# Reading an interface one substitution at a time: a minibinder against a type III secretion effector

The surface this binder covers is mixed in character. One part is a strand edge and nearby helices offering aromatic and greasy side chains. Beside it lies a patch rich in arginine and lysine, and a glutamate stands further along. The target is a type III secretion system effector protein from Enterobacterales, possibly one domain of it. Such effectors are proteins that bacteria inject into host cells.

The structures and the verdicts below are all computed from modelled interfaces; nothing here has been measured.

Target sequence: MKDAYESVRKTKHGKEMIDKLESSNHTYIFREPRKGMEHTCYDPTEFIFYIEKDSDHTSCQSQGKDKACKMTPTPLSVVIAHEMGHAMGEKDDDPGHMNNVKKYENPVRKEMGIPDRMKY

Starting binder sequence: MSNLKRKEYKLEVGGLVFNVRTLRDDDEVDVYVEPADPEVKINFSPVENGDSYIKIGGRPLVMFLPSSLSDEEVEKIVRERLEKALASQ

A model of the two together, with the target as the first chain:
Amino acid sequence: MKDAYESVRKTKHGKEMIDKLESSNHTYIFREPRKGMEHTCYDPTEFIFYIEKDSDHTSCQSQGKDKACKMTPTPLSVVIAHEMGHAMGEKDDDPGHMNNVKKYENPVRKEMGIPDRMKY
Amino acid sequence: MSNLKRKEYKLEVGGLVFNVRTLRDDDEVDVYVEPADPEVKINFSPVENGDSYIKIGGRPLVMFLPSSLSDEEVEKIVRERLEKALASQ
């Protein structure tokens, strides 16, 4: 988990998110999900990012113009960046749930040389 | 969304006051401890940015304990850890 987190810090957009969390009056925790918790998520009440570090995360990744996206393994660093976008205020309440992906996840992907995520 | 029981209380250790927050479910209790006075600087060991968890905004002592421990047992562990940290300052 540490190496993935530090990879996010090395990006401009990832560093901006981390600096905002560090400058806040809250302590934020990244940890594995609790027993019986079934997915990666963010708890905004307790400031806890639950990250399935050993799960096979996938997302529909761009294959370029005029091609359908392909379900592709998602690096843990990209998973972390997406969840930090929830702490920035993107709650996935928009139609299609792409606001967090477009605003916080894809800019980090681009800096890492990873193609954009095209679907939630 | 987990069904967490949150508790907050203060402890006095070594002439200092500490804020304690616990988050408990059936399996684990998360414990967060920090000085009540933001000007107090204490180095808590260990710092656990690793494969299991990462802490951002890094003042509090963080512990993950089994929920088989009662609140009284958790408080005893917290007090002992604070006494050790203060003795090493």

On the target, the greasy part includes Y5 and L21 in helices and Y28, I29 and F30 in a strand. The positive patch centres on R31 and R34, and the glutamate is E46. In the starting model, the binder's I54 and I56 cover the greasy part, its E28 and D30 pair with the arginines, and its R6 and R21 pair with E46.

Each trial changes the reference, meaning the best design so far. A substitution set predicted to be beneficial becomes part of the reference; any other is dropped. Try guessing each outcome before reading the result.

## 1. Trial 1: N49I/Y53E

What happens when two loop residues change together? N49 only grazes the target's K2, while Y53 lies against the target's R31. N49I makes the first greasy; Y53E swaps an aromatic ring for a negative charge.

Result: the pair is predicted to be strongly deleterious, and the reference stays as it was. The model finds no dependable placement for the binder, so new contacts cannot be read. Glutamate could in principle attract R31, so charge alone does not explain this; losing the tyrosine ring may matter.

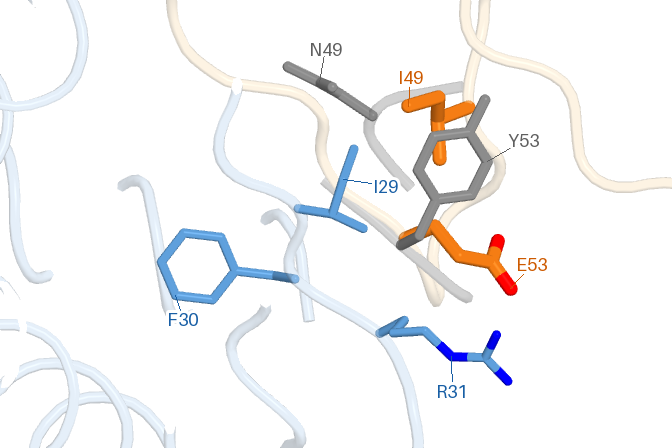
Close-up of N49I/Y53E, with the old side chains gray, the new ones orange and target residues I29, F30 and R31 blue. Each close-up shows one of several predicted models, with close polar atoms joined by dashes; the text goes by what most predictions agree on, which may be fewer bonds.

## 2. Trial 2: K55V/G58K

Can the loop beside the target's strand be improved? K55 makes only light contact with the target's T27, Y28 and I29, and G58 has no lasting contact. K55V shortens and neutralises one side chain; G58K adds a long, positive one.

Result: the pair is predicted to be beneficial, so V55 and K58 join the reference. V55 now packs against I29, while K58 just reaches T27. A likely reason is that a greasy valine suits a greasy isoleucine, though the two substitutions were not tested apart.

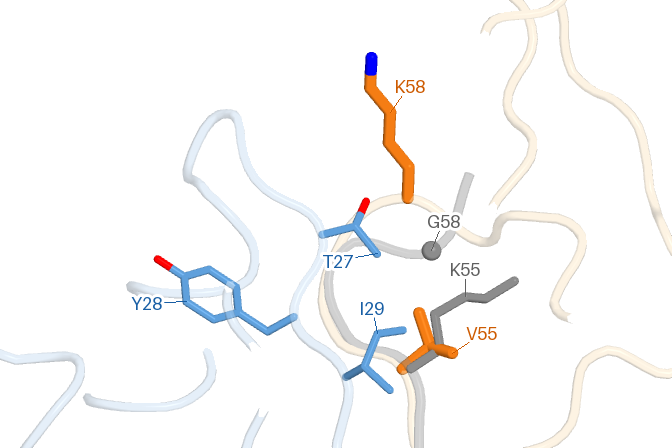
Close-up of K55V/G58K beside target residues T27, Y28 and I29.

## 3. Trial 3: R6Y/E28K/F64L

How do three strand positions respond together? R6 pairs its charge with the target's E46, E28 does the same with R31, and F64 packs on R31. The substitutions remove the first charge, reverse the second and replace the aromatic ring with leucine.

Result: this set is predicted to be strongly deleterious and is dropped. No trustworthy docked arrangement emerges. Placing a lysine where E28 faced an arginine probably creates repulsion, but the trial cannot divide the blame among the three.

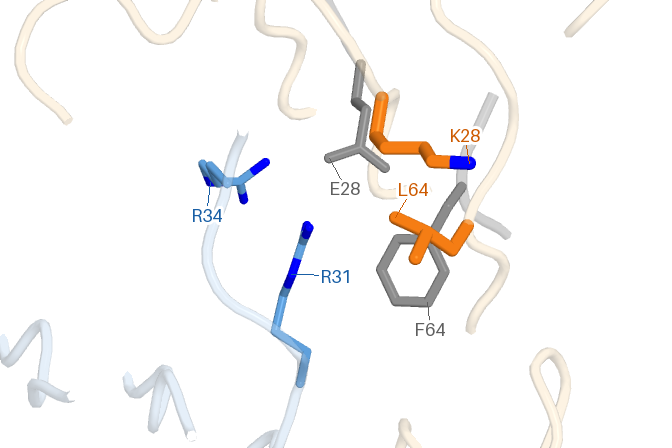
Close-up of E28K and F64L near target residues R31 and R34.

## 4. Trial 4: D25R/D30Y/E34Q

What if the binder gives up several acids? D25, in a loop, forms a salt bridge with the target's R34. D30, in a strand, bridges both R31 and R34, and E34, in the same strand, hydrogen-bonds to T27. The substitutions bring in a positive charge, an aromatic ring and a neutral amide.

Result: the set is predicted to be deleterious, and the reference is kept. R25 finds a new partner in the target's D43 but sits near R34, a like charge. Y30 packs on R34 and I48 and hydrogen-bonds to Y50, while Q34 loses its contact. The lost attraction to the arginines is a plausible cause.

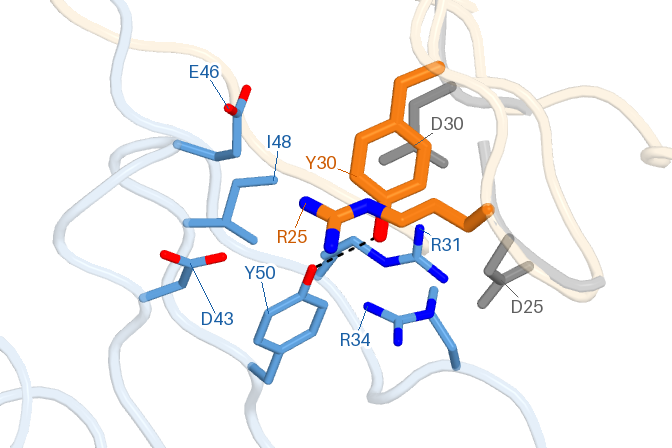
Close-up of D25R and D30Y with target residues R31, R34, D43, E46, I48 and Y50.

## 5. Trial 5: E28Q/G57A

Does E28 need its charge, or only its approximate size? It forms a salt bridge with the target's R31. G57, in the loop, lightly touches E22 and H26. E28Q keeps the length but not the charge, and G57A adds a methyl group.

Result: the pair is predicted to be deleterious, so both original residues stay. Q28 has only slight contact with R31, whereas A57 packs on T27. The neutral side chain can no longer form a salt bridge, which may outweigh the added packing.

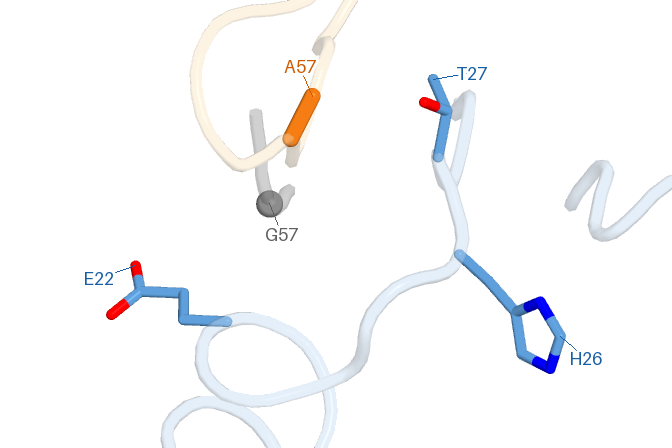
Close-up of G57A beside target residues E22, H26 and T27.

## 6. Trial 6: L23F/F64L

Can an aromatic ring move from one strand to another? L23 packs on the target's E46, and F64 packs on R31. The substitutions make position 23 aromatic and position 64 aliphatic.

Result: the exchange is predicted to be strongly deleterious and goes no further. F23 still packs on E46, but L64 has little hold on R31, and the backbone hydrogen bond between G50 and the target's K2 disappears. The smaller, ring-free leucine may suit R31 less well.

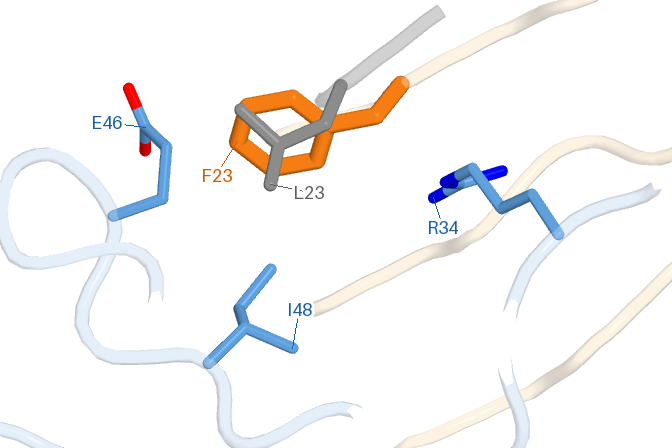
Close-up of L23F near target residues R34, E46 and I48.

## 7. Trial 7: V55K/F64I

What does lysine do at position 55 now, alongside a branched aliphatic residue at position 64? V55 packs on the target's I29, and F64 packs on R31.

Result: the pair is predicted to be deleterious; V55 and F64 remain. K55 packs on T27 and I29, and I64 still packs on R31, so the direct contacts look healthy. Hydrogen bonds from G50 and D51 to the target's first residues are lost, which may contribute.

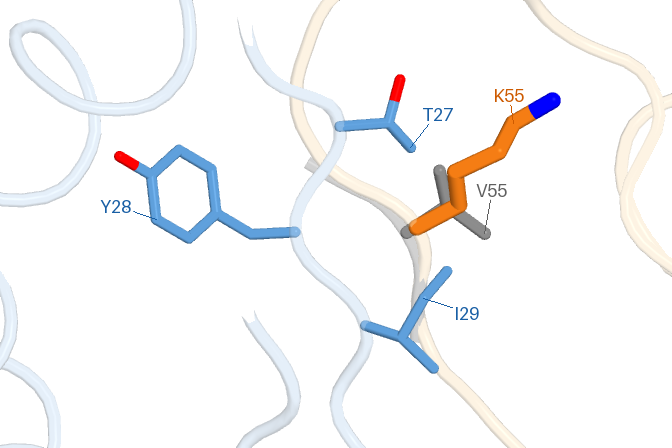
Close-up of V55K with target residues T27, Y28 and I29.

## 8. Trial 8: R6K/S52R/I54Y

How do a swapped positive charge, an added one and a new ring behave together? R6 packs on and bridges the target's E46. S52 brushes M1, F30, R31 and E32. I54 packs on M1, Y5 and F30, and its backbone pairs with that of F30.

Result: the set is predicted to be deleterious, and none of it is kept. K6 preserves the salt bridge, and Y54 packs on K2, Y5 and F30 with its backbone bond intact. R52 gains a backbone bond to E32 but lies near R31, so repulsion between like charges is a reasonable suspect.

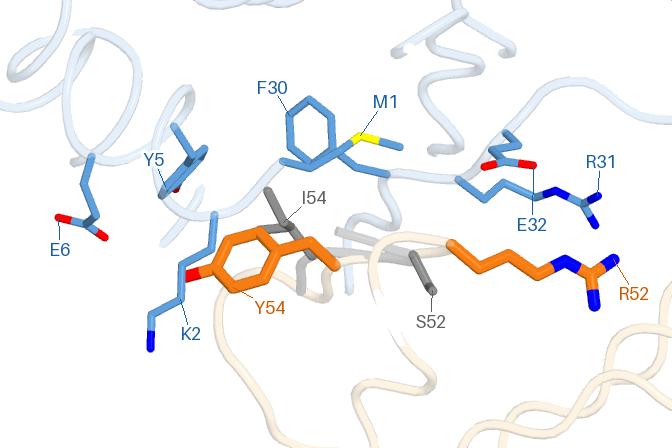
Close-up of S52R and I54Y among target residues M1, K2, Y5, E6, F30, R31 and E32.

## 9. Trial 9: L4I/D27E

Do conservative swaps pass unnoticed? L4 packs on the target's R34, and D27 packs on K35; both are loop residues. L4I only reshapes a greasy side chain, and D27E lengthens an acid.

Result: the pair is predicted to be deleterious, so L4 and D27 stay. Both new residues keep their partners, and L23 and Y32 even gain contacts. The bond between G50 and K2 is lost, but the contacts do not really explain the verdict.

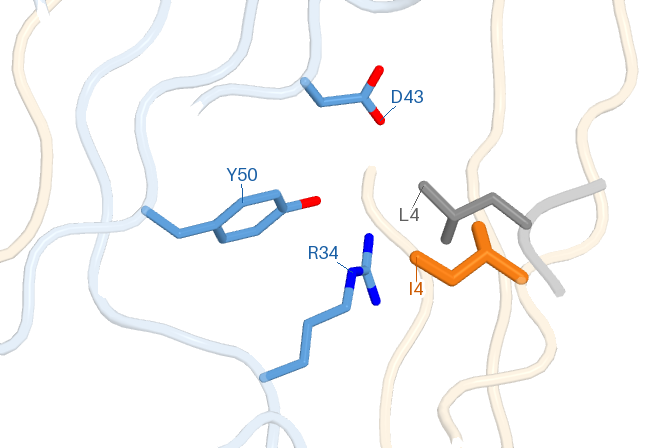
Close-up of L4I near target residues R34, D43 and Y50.

## 10. Trial 10: M1H/R6Y/F64Y

What follows from changing the binder's first residue along with two strand positions? M1 packs on the target's C41, R6 bridges E46, and F64 packs on R31. Histidine and two tyrosines replace them.

Result: the combination is predicted to be strongly deleterious, leaving the reference unchanged. The binder has no reliably modelled position. Y6 cannot supply the positive charge that pairs with E46, a likely weakness, but H1 and Y64 cannot be judged separately.

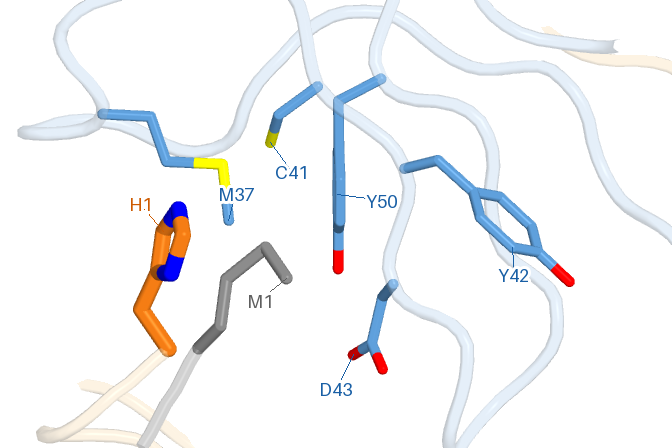
Close-up of M1H with target residues M37, C41, Y42, D43 and Y50.

## 11. Trial 11: V29I/P60I

Can greasy substitutions at the margins matter? V29, in a strand, has no lasting contact with the target, while P60, in a loop, packs on T27. Both become isoleucine.

Result: the pair is predicted to be beneficial, and I29 and I60 enter the reference. I29 still makes no contact, and I60 touches T27 more lightly than proline did. Nearby, K58 gains a hydrogen bond to T27 and I56 packs on Y28. These gains may help, but the contacts do not show which substitution brings them.

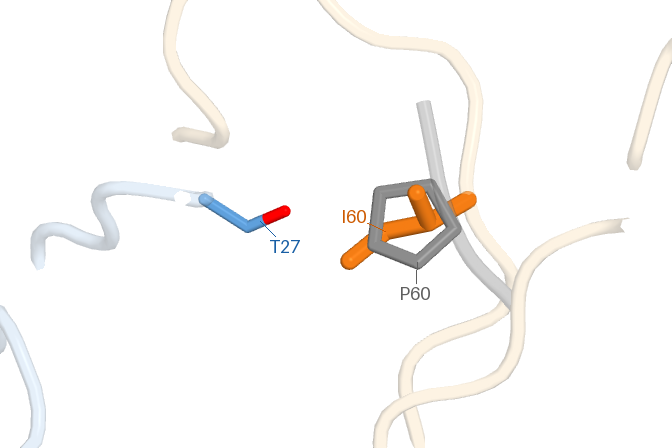
Close-up of P60I beside target residue T27.

## 12. Trial 12: D30E/I56D

Does an acid fit at position 56 while another is lengthened at position 30? D30 bridges the target's R31 and R34. I56 packs on Y5, L21, E22, Y28 and F30, and its backbone pairs with that of Y28.

Result: the pair is predicted to be strongly deleterious and is rejected. E30 keeps both salt bridges, but D56 merely grazes E22. Y53 gains contacts with K2, Y5 and F30 as I54 loses M1 and Y5. A charged aspartate is probably a poor match for such greasy surroundings.

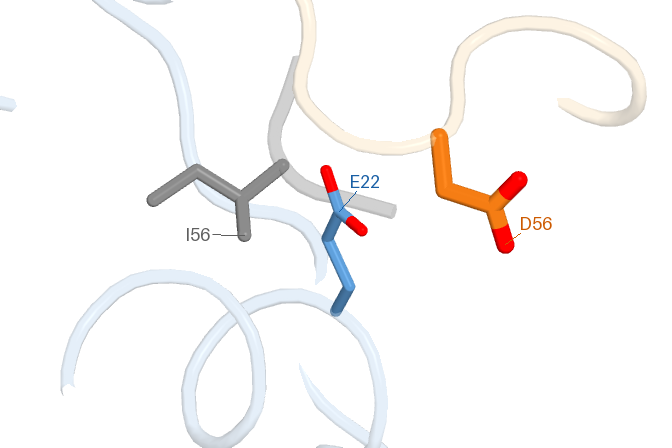
Close-up of I56D near target residue E22, with the old binder laid onto the new pose.

## 13. Trial 13: D30S/Y32N/I54V

What if three contact residues become smaller? D30 bridges R31 and R34, Y32 packs on I29, and I54 packs on M1, K2, Y5 and F30.

Result: the set is predicted to be strongly deleterious, and the reference holds. The computed complex is too uncertain to interpret. S30 has no charge to offer the arginines, one likely cost among three changes that cannot be separated.

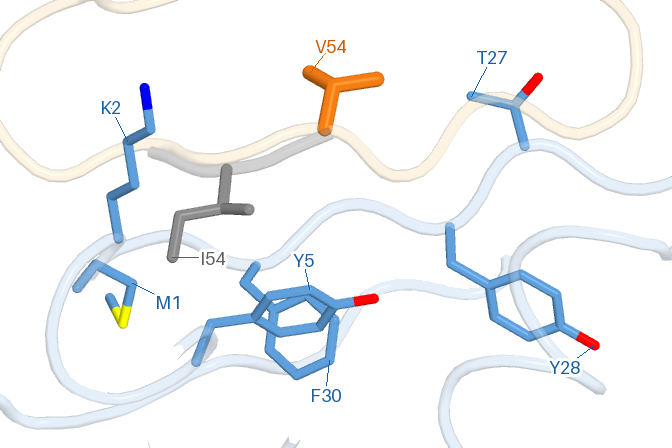
Close-up of I54V with target residues M1, K2, Y5, T27, Y28 and F30.

## 14. Trial 14: N43D/I54Y/F64Y

How do two tyrosines and a new acid fare? N43, in a loop, has no lasting contact. I54 packs on M1, K2, Y5 and F30, with a backbone bond to F30, and F64 packs on R31.

Result: the set is predicted to be beneficial, so D43, Y54 and Y64 become part of the reference. Y54 retains K2, Y5, F30 and the backbone bond while giving up M1. Y64 still packs on R31, and D43 stays clear of the target. The contacts barely change, so they do not reveal the source of the gain.

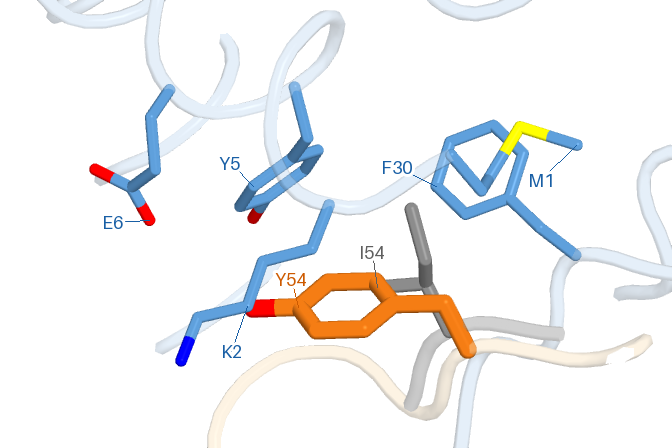
Close-up of I54Y with target residues M1, K2, Y5, E6 and F30.

## 15. Trial 15: L23R/S52M

Would another arginine near the target's E46 help? L23 packs on that glutamate, and S52 brushes F30, R31, E32 and K53. The substitutions introduce a positive charge and a longer, greasy side chain.

Result: the pair is predicted to be strongly deleterious; L23 and S52 remain. R23 does bridge E46, but R21 loses its own salt bridge and hydrogen bond there. The two arginines may be competing for one acid. M52 makes only glancing contacts.

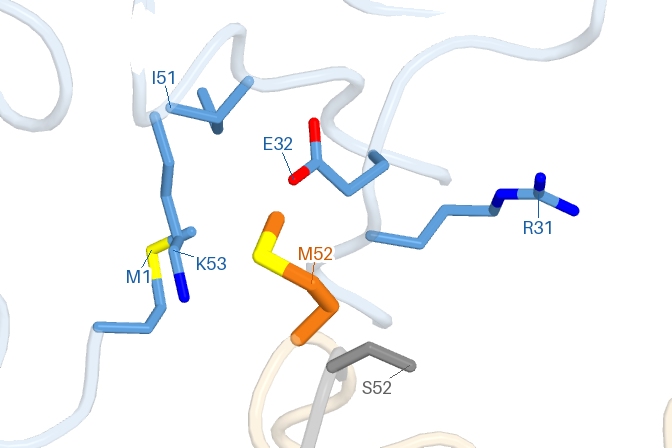
Close-up of S52M with target residues M1, R31, E32, I51 and K53.

## 16. Trial 16: L4Q/D30W/S52Y

Can one polar and two aromatic residues replace the originals? L4 packs on R34, D30 bridges R31 and R34, and S52 brushes F30, R31, E32 and K53.

Result: the set is predicted to be strongly deleterious and is not adopted. No convincing bound arrangement can be read. W30 lacks the negative charge that pairs with the arginines, a probable handicap, though the other substitutions may share responsibility.

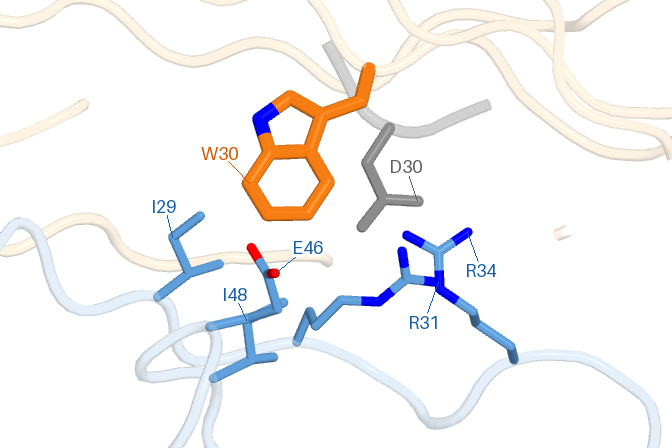
Close-up of D30W near target residues I29, R31, R34, E46 and I48.

## 17. Trial 17: D30E/Y54V

Does a longer acid at position 30 work alongside a small greasy residue at position 54? D30 bridges R31 and R34; Y54 packs on K2, Y5 and F30 and keeps its backbone bond to F30.

Result: the pair is predicted to be strongly deleterious, so the reference stands. Its docked position cannot be modelled with confidence. Valine is smaller than tyrosine and may cover less of the greasy surface, but the effect of E30 is not isolated.

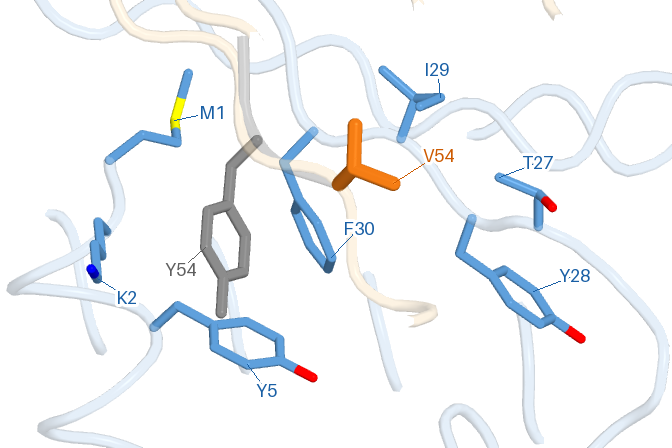
Close-up of Y54V with target residues M1, K2, Y5, T27, Y28, I29 and F30.

## The best design and what the target wants

The best design carries V29I, N43D, I54Y, K55V, G58K, P60I and F64Y, and is predicted to be far better than the start.

Final binder sequence: MSNLKRKEYKLEVGGLVFNVRTLRDDDEIDVYVEPADPEVKIDFSPVENGDSYYVIGKRILVMYLPSSLSDEEVEKIVRERLEKALASQ

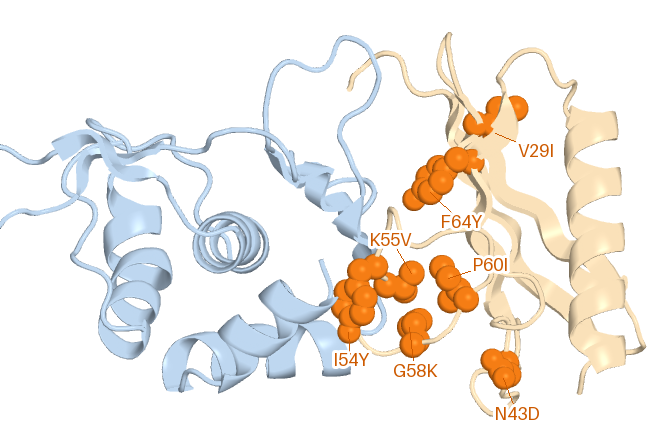
The whole final complex, with the target pale blue, the binder pale orange and the side chains that differ from the start shown as orange spheres.

The predictions favor acids facing the target's R31 and R34. In the binder, E28 and D30 fill this role, with D25 also pairing with R34. Neutral or positive replacements at these positions appear only in losing sets. Even D30E, which keeps the charge, never appears in a winning set, though its partners may be to blame.

Around the target's Y5, Y28 and F30, the favored side chains are large and greasy or aromatic: I56 and Y54. Aspartate at position 56 and valine at position 54 look like poor choices, although each was tested only in company. Y54 itself appears in both a losing and a winning set, a reminder that neighbors matter. V55 suits the target's I29, and both comparisons with lysine there favor valine.

At E46, the predictions favor keeping R6 and R21, with L23 packing alongside; a further arginine at position 23 seems to disturb R21. An aromatic residue at position 64 seems to suit R31 better than leucine or isoleucine. At position 52, every replacement tried sits in a losing set, and arginine there brings like charges together.

Finally, contacts are a guide rather than a full account. Some sets lose despite keeping theirs, and others win with little visible change, so substitutions made together are best retested singly before any one is credited.